Biochemist: The target is a BON domain-containing protein from the Terrabacteria group.

Target sequence: MDALQPVVYEIRIQGHLENHRADWFGDMTITRLPDGSTVLTGTVVDQAALHGLLSRIRDIGALLISVQRLDSPPSLKQAT

Starting nanobody, numbered sequentially along the chain: QVQLVESGGGVVQPGRSLRLSCAASGSILEIYLMGWYRQAPGKQRELVASIHLKYDVINYADSVKGRFTISRDNSKNTMYLQMNSLKPEDTAVYYCYALIWILDPDGRRVLRSYWGQGTQVTVSS

Computed backbone of the complex, before any changes:
């Protein structure tokens, strides 16, 4: 767990987070997509913060579509 | 080195317009997201408008819909915020924000966040 290396995450959920929004998700930028989903984008300081965001998504009953790190992941690390 | 530079702020009367510009410069591979935030004294910083370039989607805060328009000049890495029908409640420091892909010194792609220094918008008689 790399507490000193924050990473930009993109979290996609089904449905729109109407209106008040940032109240539940800190400094994540909320983007409503035309297909009816919502993308949360921003820096997540560590894994505990990431799991906190995911728990809040669960608590409001939103359907999680994806969680993606937006860094330079080595695409070959999973080659076994 | 990437910089965001805002311009266009000022003092105007209610009902008037201002146009903010944000120019991104430096060694930019690709802009992922750009937007405007604002912060009034004693309030939390809030998103005003954003362009998500991956999804090609624009979002606005409810308080500015129909009055503000965000746009981008594709050829110049410059974003604009046209602010019409300004109200005293729009008084704030406006910050340009972006998530930008760059190359680090090791030649790897990294996504970094950038903030401008802010430009003051004051709406008063």
């Amino acid at each position: 767990m790399d507490a000193l290396q924050p990473v930009v995450y993109e979290i996609r959920i089904q449905g729109h987070l109407e209106n008040h929004r940032a109240d539940w998700f800190g400094d994540m930028t909320i983007t409503r997509l035309p297909d009816g989903s919502t993308v949360l984008t921003g820096t997540v300081v560590d894994q505990a913060a990431l799991h906190g965001l995911l728990s809040r998504i669960r608590d409001i009953g939103a359907l999680l579509i994806s969680v993606q790190r937006l860094d330079s992941p080595p695409s070959l690390k999973q080659a076994t | 080195q990437v910089q965001l530079v805002e311009s266009g702020g000022g003092v105007v009367q209610p009902g008037r317009s201002l146009r903010l510009s944000c120019a991104a410069s430096g060694s930019i591979l690709e802009i992922y997201l750009m937007g405007w935030y604002r912060q009034a004294p004693g309030k939390q910083r809030e998103l005003v408008a954003s362009i998500h370039l991956k999804y090609d989607v624009i979002n606005y805060a409810d308080s500015v819909k129909g009055r503000f328009t965000i746009s981008r000049d594709n050829s110049k890495n410059t974003m604009y915020l046209q602010m019409n029908s300004l109200k005293p409640e729009d008084t704030a420091v406006y910050y340009c924000y972006a998530l930008i892909w760059i190359l680090d010194p090791d030649g790897r792609r990294v996504l970094r966040s950038y903030w401008g220094q802010g430009t003051q918008v004051t709406v008063s008689s």

Every structure and every effect on binding discussed here is a computational prediction, not a measurement.

True or false: Leu33 to Arg in CDR1, with Leu111 to Gly in CDR3, changes predicted binding very little.

Structural biologist: False; it improves, and this variant becomes the incumbent. Arg33 keeps leucine's packing against target Thr29 and adds hydrogen bonds to target Thr29 and Thr31, although binder Tyr37 loses its bond to that Thr29. Gly111 gives up leucine's packing on target Val8 and Leu70. Either substitution could account for the gain.

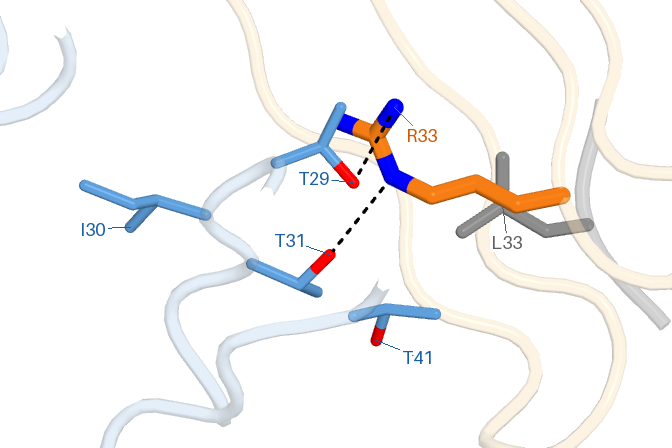
Leu33 to Arg beside target Thr29, Ile30, Thr31 and Thr41, with the old side chain gray, the new one orange and target residues blue. These views use one predicted model apiece and draw its polar contacts as dashes; the text goes by what most predictions agree on, which may be fewer bonds.

Biochemist: With Arg33 to Gly and Trp101 to Gln, is the variant predicted to be a poorer binder than the incumbent?

Structural biologist: Yes, far poorer, with no reliable binding arrangement. Glycine cannot make arginine's hydrogen bonds, and glutamine lacks the broad ring that Trp101 in CDR3 lays against target Val8 and the loop from Leu70 to Pro74. Both losses may matter.

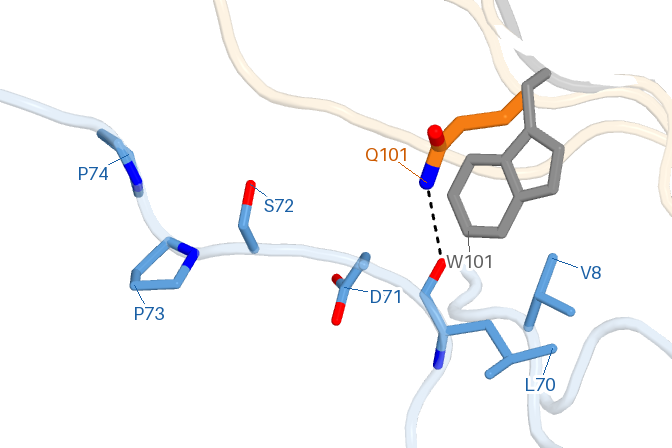
Trp101 to Gln, with target Val8 and Leu70 through Pro74.

Biochemist: Are Tyr97 to Thr, Arg108 to Asn and Gly111 to Leu, all in CDR3, expected to enhance or reduce affinity?

Structural biologist: They are expected to reduce it. Thr97 loses tyrosine's packing on target Thr29, and Asn108 loses a glancing contact with target Gln5. Leu111 packs against target Val8, but binder Arg33 drops its hydrogen bond to target Thr29. Weakened contact around that threonine is one possible cause.

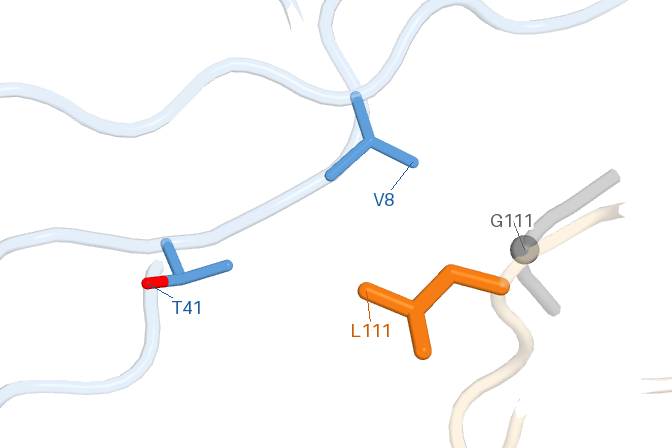
Gly111 to Leu, with target Val8 and Thr41.

Biochemist: Does Val57 to Gly, in CDR2, improve predicted binding over the incumbent?

Structural biologist: No, it declines sharply, and the complex cannot be modelled with confidence. Valine nestles against target Thr31, Leu33 and Pro34. Glycine removes that nonpolar contact and may also loosen the binder's backbone.

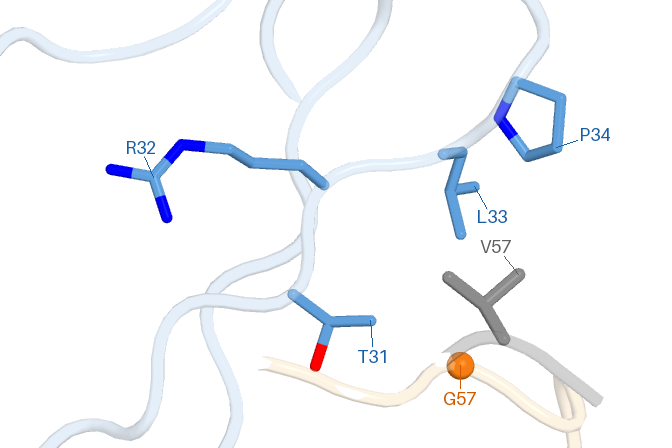
Val57 to Gly, with target Thr31, Arg32, Leu33 and Pro34.

Biochemist: True or false: Trp101 to Glu makes little difference to modelled binding.

Structural biologist: False; it deteriorates greatly, leaving no dependable placement on the target. The ring that covers target Val8 and the Leu70 to Pro74 loop gives way to a smaller, negative side chain. That probably suits neither the nonpolar residues there nor the target's acidic Asp71.

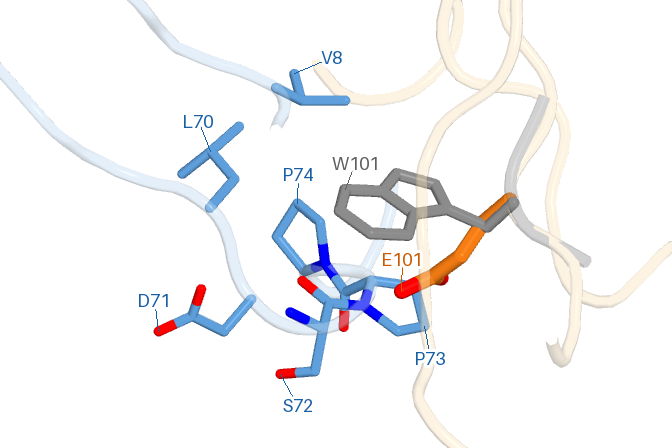
Trp101 to Glu, laid onto the earlier design's pose, with target Val8 and Leu70 through Pro74.

Biochemist: Do Arg33 to Glu and Tyr55 to Leu make a poorer binder in the prediction?

Structural biologist: Yes, much poorer, and no convincing complex emerges. Tyr55 in CDR2 hydrogen-bonds to target Glu10 and packs against it and target Leu33 and Val39; leucine has no hydroxyl for that bond. Glu33 also reverses the charge beside target Thr29 and Thr31, so the effects cannot be separated.

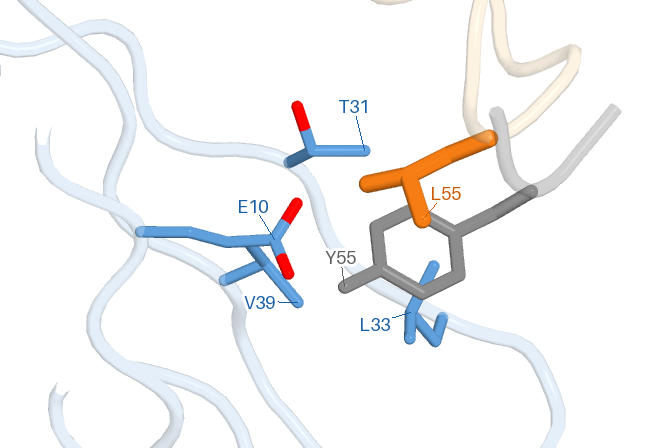
Tyr55 to Leu, with target Glu10, Thr31, Leu33 and Val39.

Biochemist: Should we expect Trp101 to Val to raise or lower affinity?

Structural biologist: Expect it to fall a long way. Valine makes no lasting contact where tryptophan spans target Val8 and the Leu70 to Pro74 loop, and binder Tyr32 loses packing on target Glu10, Thr41 and Pro74. Being nonpolar is apparently not enough: this position seems to need the ring's reach and area.

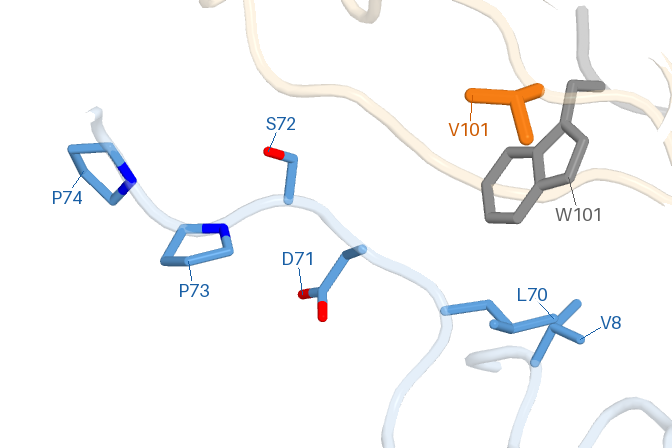
Trp101 to Val, with target Val8 and Leu70 through Pro74.

Biochemist: Against the incumbent, does His52 to Asn in CDR2 improve computed binding?

Structural biologist: Yes, it improves, and Asn52 is carried forward. Histidine hydrogen-bonds to target Glu10 and Thr41; asparagine bonds instead to target Thr31 and keeps the packing there. Binder Tyr32 picks up the bond to target Thr41, while binder Arg33 loses its own to Thr31. The smaller amide may let these polar groups pair more comfortably.

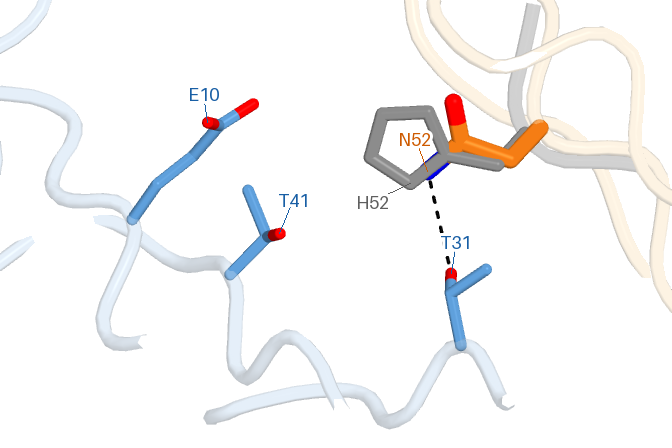
His52 to Asn, with target Glu10, Thr31 and Thr41.

Biochemist: True or false: Leu99 to Ile with Asp106 to Ser, both in CDR3, leaves predicted binding about the same.

Structural biologist: False; it deteriorates. Position 99 trades packing on target Val8 for Thr41, and neither residue at 106 holds a contact. Binder Gly111 and Ser113 gain hydrogen bonds to target Leu70 and Thr43, but binder Trp101 leaves target Asp71. The contacts do not clearly explain the decline.

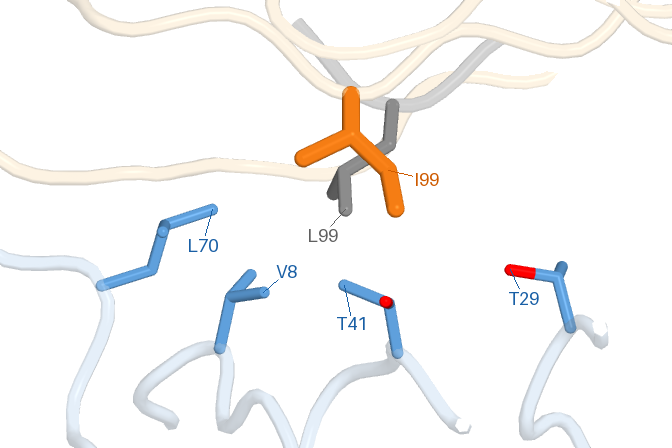
Leu99 to Ile, with target Val8, Thr29, Thr41 and Leu70.

Biochemist: Is a variant with Val57 to Ala, Leu99 to Ile and Asp106 to Ser predicted to bind more poorly than the incumbent?

Structural biologist: Yes, more poorly. Ile99 reaches target Val8 and Thr41, and Ser106 stays clear. Alanine only grazes the target, losing valine's packing on target Thr31 and Pro34, while binder Tyr32 and Asn52 lose their hydrogen bonds to target Thr41 and Thr31. Alanine may be too short, though the other two substitutions already fare worse without it.

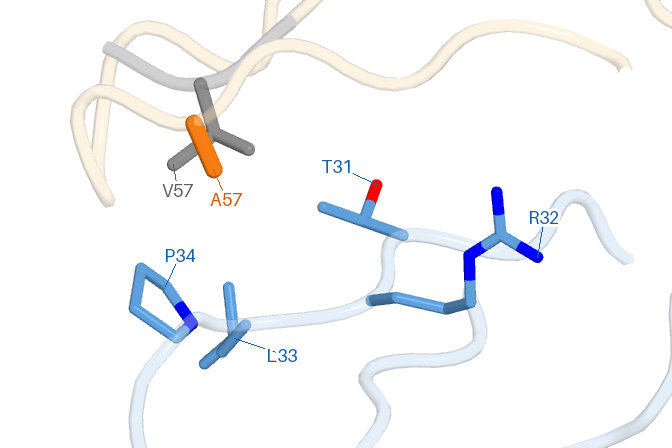
Val57 to Ala, with target Thr31, Arg32, Leu33 and Pro34.

Biochemist: Are just Val57 to Ala and Leu99 to Ile expected to enhance or reduce affinity?

Structural biologist: The expectation is a reduction. The binder shifts, and its Arg109 and Gly111 form backbone hydrogen bonds with target Ser72 and Leu70. Yet Ala57 again makes only faint contact, and the same Tyr32 and Asn52 bonds disappear. Keeping Asp106 does not rescue the combination.

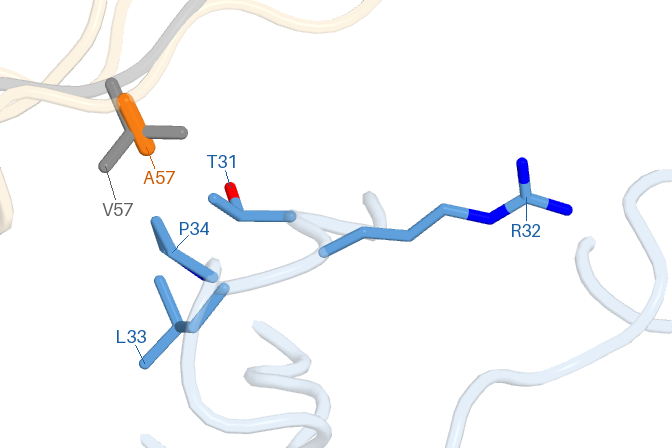
Val57 to Ala, beside target Thr31 through Pro34.

Biochemist: Does modelled binding improve with Asn52 to Asp and Leu99 to Phe?

Structural biologist: No, it declines steeply. Asp52 keeps the hydrogen bond and packing at target Thr31, and Phe99 adds target Gly42 to the Val8 contact. Binder Tyr32 and Val57 lose packing on target Glu10 and Pro34. A negative charge near that glutamate, or the bulkier ring, could be responsible, but the contacts alone hardly explain so large a drop.

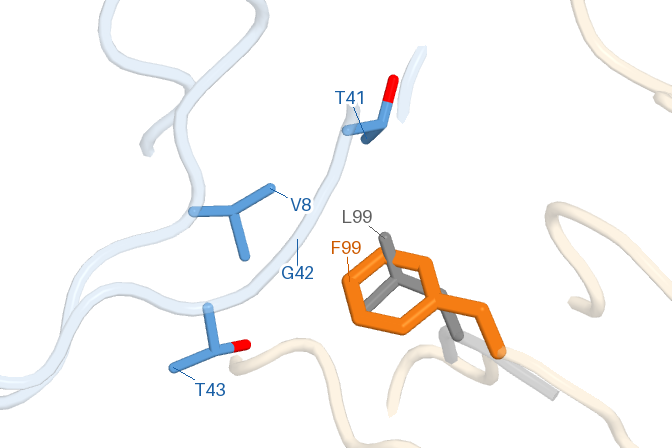
Leu99 to Phe, with target Val8, Thr41, Gly42 and Thr43.

Biochemist: True or false: Leu99 to Ile by itself has little effect on predicted binding.

Structural biologist: False; it deteriorates. Isoleucine keeps leucine's packing on target Val8 and adds Thr41, so the contacts offer no reason. Its branch close to the backbone may fit less well in this incumbent.

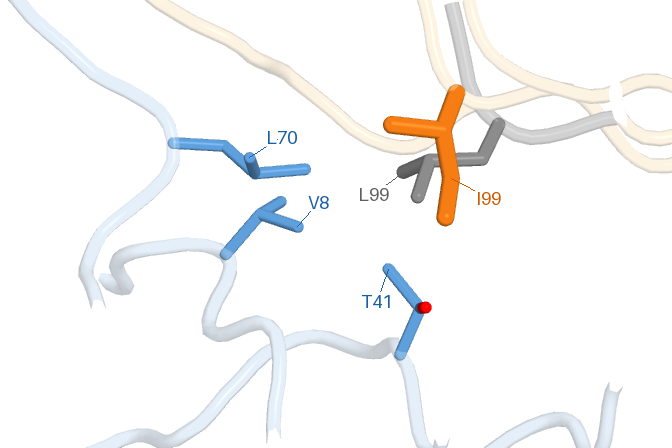
Leu99 to Ile, with target Val8, Thr41 and Leu70.

Biochemist: Do Arg33 to Leu, Leu99 to Ile and Asp106 to Ser give a poorer predicted binder?

Structural biologist: No, a better one, and it becomes the incumbent. Leu33 gives up arginine's hydrogen bonds to target Thr29 and the Ile30 backbone but keeps packing on Thr29. The binder shifts, and its framework residues Tyr37 and Leu47 regain a hydrogen bond and packing, respectively, at that threonine. Ile99 rests against target Val8 and Thr41, and Ser106 brushes target Pro74. Those two substitutions fare worse with Arg33, so leucine makes the difference in this background, perhaps by letting the framework settle closer.

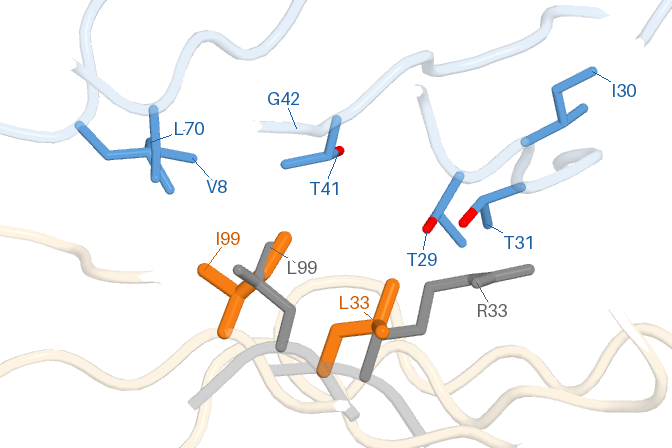
Leu99 to Ile and Arg33 to Leu, with target residues including Val8, Thr29, Thr31, Thr41 and Leu70.

Biochemist: Would Tyr32 to Arg, in CDR1, with Val57 to Ala be expected to strengthen or weaken binding?

Structural biologist: It is expected to weaken it. Arg32 turns tyrosine's hydrogen bond with target Glu10 into a salt bridge and still packs on target Leu70, but loses the bond and packing at target Thr41. Ala57 again forfeits packing on target Thr31 and Pro34. The charge pair apparently cannot offset these losses.

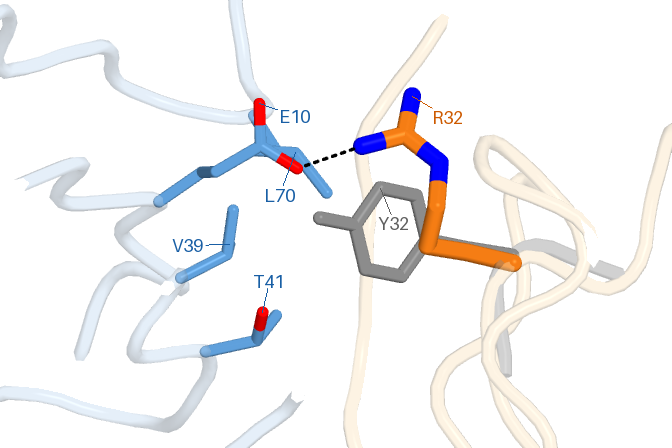
Tyr32 to Arg, with target Glu10, Val39, Thr41 and Leu70.

Biochemist: Compared with the incumbent, do Ile99 to Leu and Gly111 to Leu improve predicted binding?

Structural biologist: No, it declines. Leu99 keeps the contact with target Thr41 but loses Val8. Leu111 packs on target Val8 and Leu70, replacing glycine's backbone hydrogen bond to that leucine. A side chain here may hold the backbones apart, though either substitution could contribute.

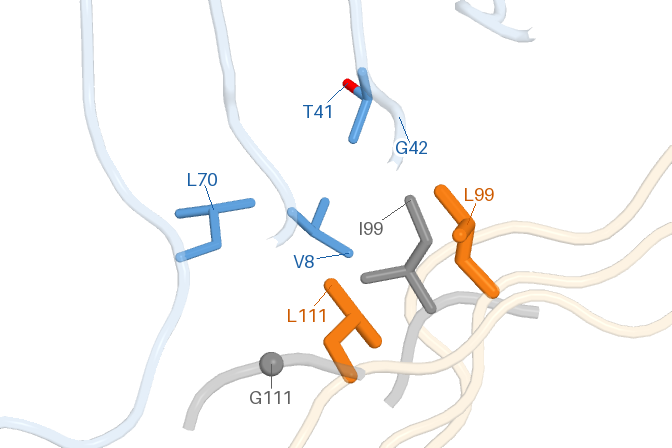
Ile99 to Leu and Gly111 to Leu, with target Val8, Thr41, Gly42 and Leu70.

Biochemist: True or false: Asp104 to Leu, in CDR3, with Gly111 to Leu barely alters computed binding.

Structural biologist: False; it deteriorates. Neither residue at 104 engages the target consistently. Leu111 again exchanges the backbone bond for packing, while binder Ile99 leaves target Val8 and binder Ser113 loses its bond to target Thr43. Framework Asp62 swaps a hydrogen bond with target Asn19 for a salt bridge with target Arg32. Crowding at 111 is plausible, but it is not isolated.

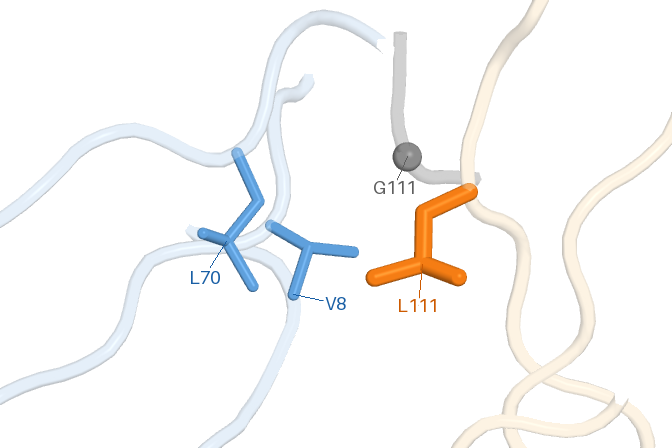
Gly111 to Leu, with target Val8 and Leu70.

Biochemist: With Asn59 to Leu, Ser106 to Lys and Gly111 to Leu, is the variant modelled as a poorer binder?

Structural biologist: Yes, far poorer, with no trustworthy docking. Asn59 in CDR2 packs on target Thr31 and Arg32 and hydrogen-bonds to that arginine's backbone, which a leucine side chain cannot do. Gly111's backbone bond is also at stake, whereas Ser106 only skims the target. Losing the asparagine may explain the severity, although Lys106 cannot be excluded.

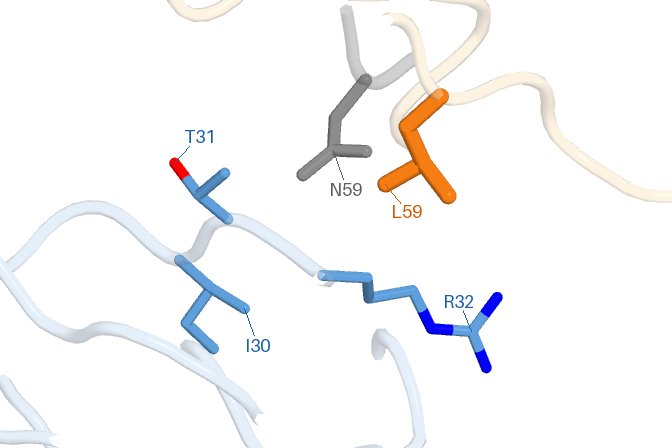
Asn59 to Leu, with target Ile30, Thr31 and Arg32.

Biochemist: Are Asn52 to Ala, Arg109 to Tyr and Arg112 to Ile expected to enhance or reduce affinity?

Structural biologist: They are expected to reduce it. Ala52 still packs on target Thr31 but cannot keep the hydrogen bond. In CDR3, Tyr109 loses the backbone bond to target Ser72, while Ile112 firms up a faint contact with target Gln5. The lost bonds probably outweigh that packing.

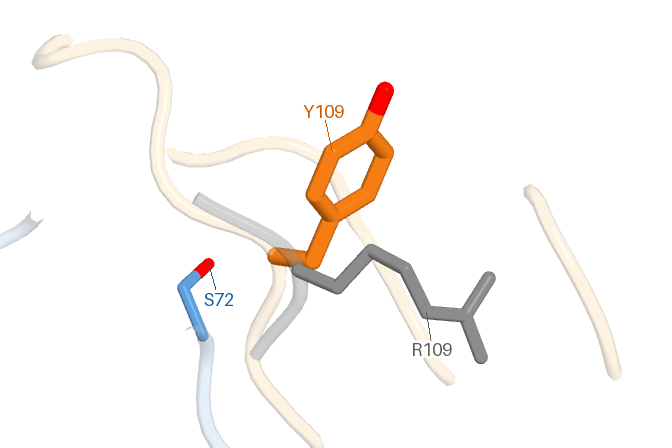
Arg109 to Tyr, with target Ser72.

Biochemist: Which design is best overall, and what does this target want from a binder?

Structural biologist: The best carries His52 to Asn, Leu99 to Ile, Asp106 to Ser and Leu111 to Gly, with the original Leu33 restored. It is predicted to bind far better than the starting nanobody, and its modelled interface is moderately confident.

Its sequence is: QVQLVESGGGVVQPGRSLRLSCAASGSILEIYLMGWYRQAPGKQRELVASINLKYDVINYADSVKGRFTISRDNSKNTMYLQMNSLKPEDTAVYYCYAIIWILDPSGRRVGRSYWGQGTQVTVSS

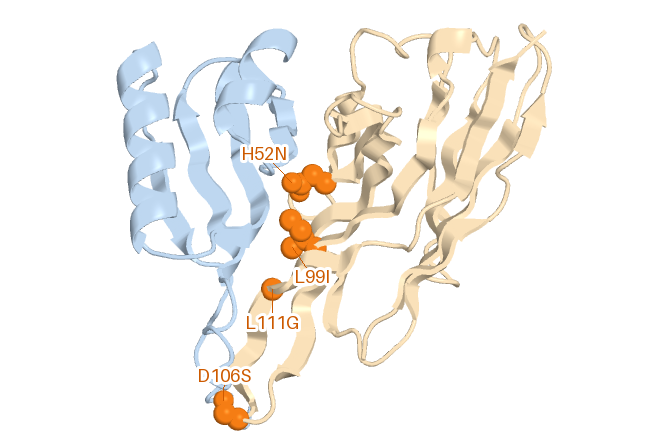
The whole final complex, with the target pale blue, the binder pale orange and side chains that differ from the start as orange spheres.

Structural biologist: The predictions favor a large aromatic side chain at binder position 101, against the target's Leu70 loop, and a branched nonpolar one at 57, against target Thr31 and Pro34. Single substitutions support both: avoid Glu or Val at 101 and Gly at 57. Every variant with Ala57 also fares worse.

Along the target's strands, they favor a small neutral amide at binder position 52, bonding to target Thr31. Evidence from combined substitutions supports keeping Asn59 for the target's Arg32 backbone, and Tyr32 and Tyr55, which meet target Glu10 alongside the salt bridge from binder Lys54. It also cautions against an acid at 33 or 52.

Binder Leu33 suits target Thr29, with Tyr37 and Leu47 beside it, and Ile99 covers target Val8 and Thr41. That choice depends on context, since isoleucine is predicted to weaken binding when Arg33 is present. Finally, the predictions favor keeping Gly111 and Arg109, whose backbones bond to target Leu70 and Ser72. Avoid filling position 111 with leucine merely to add packing: every variant that restores it falls behind, though always alongside other substitutions.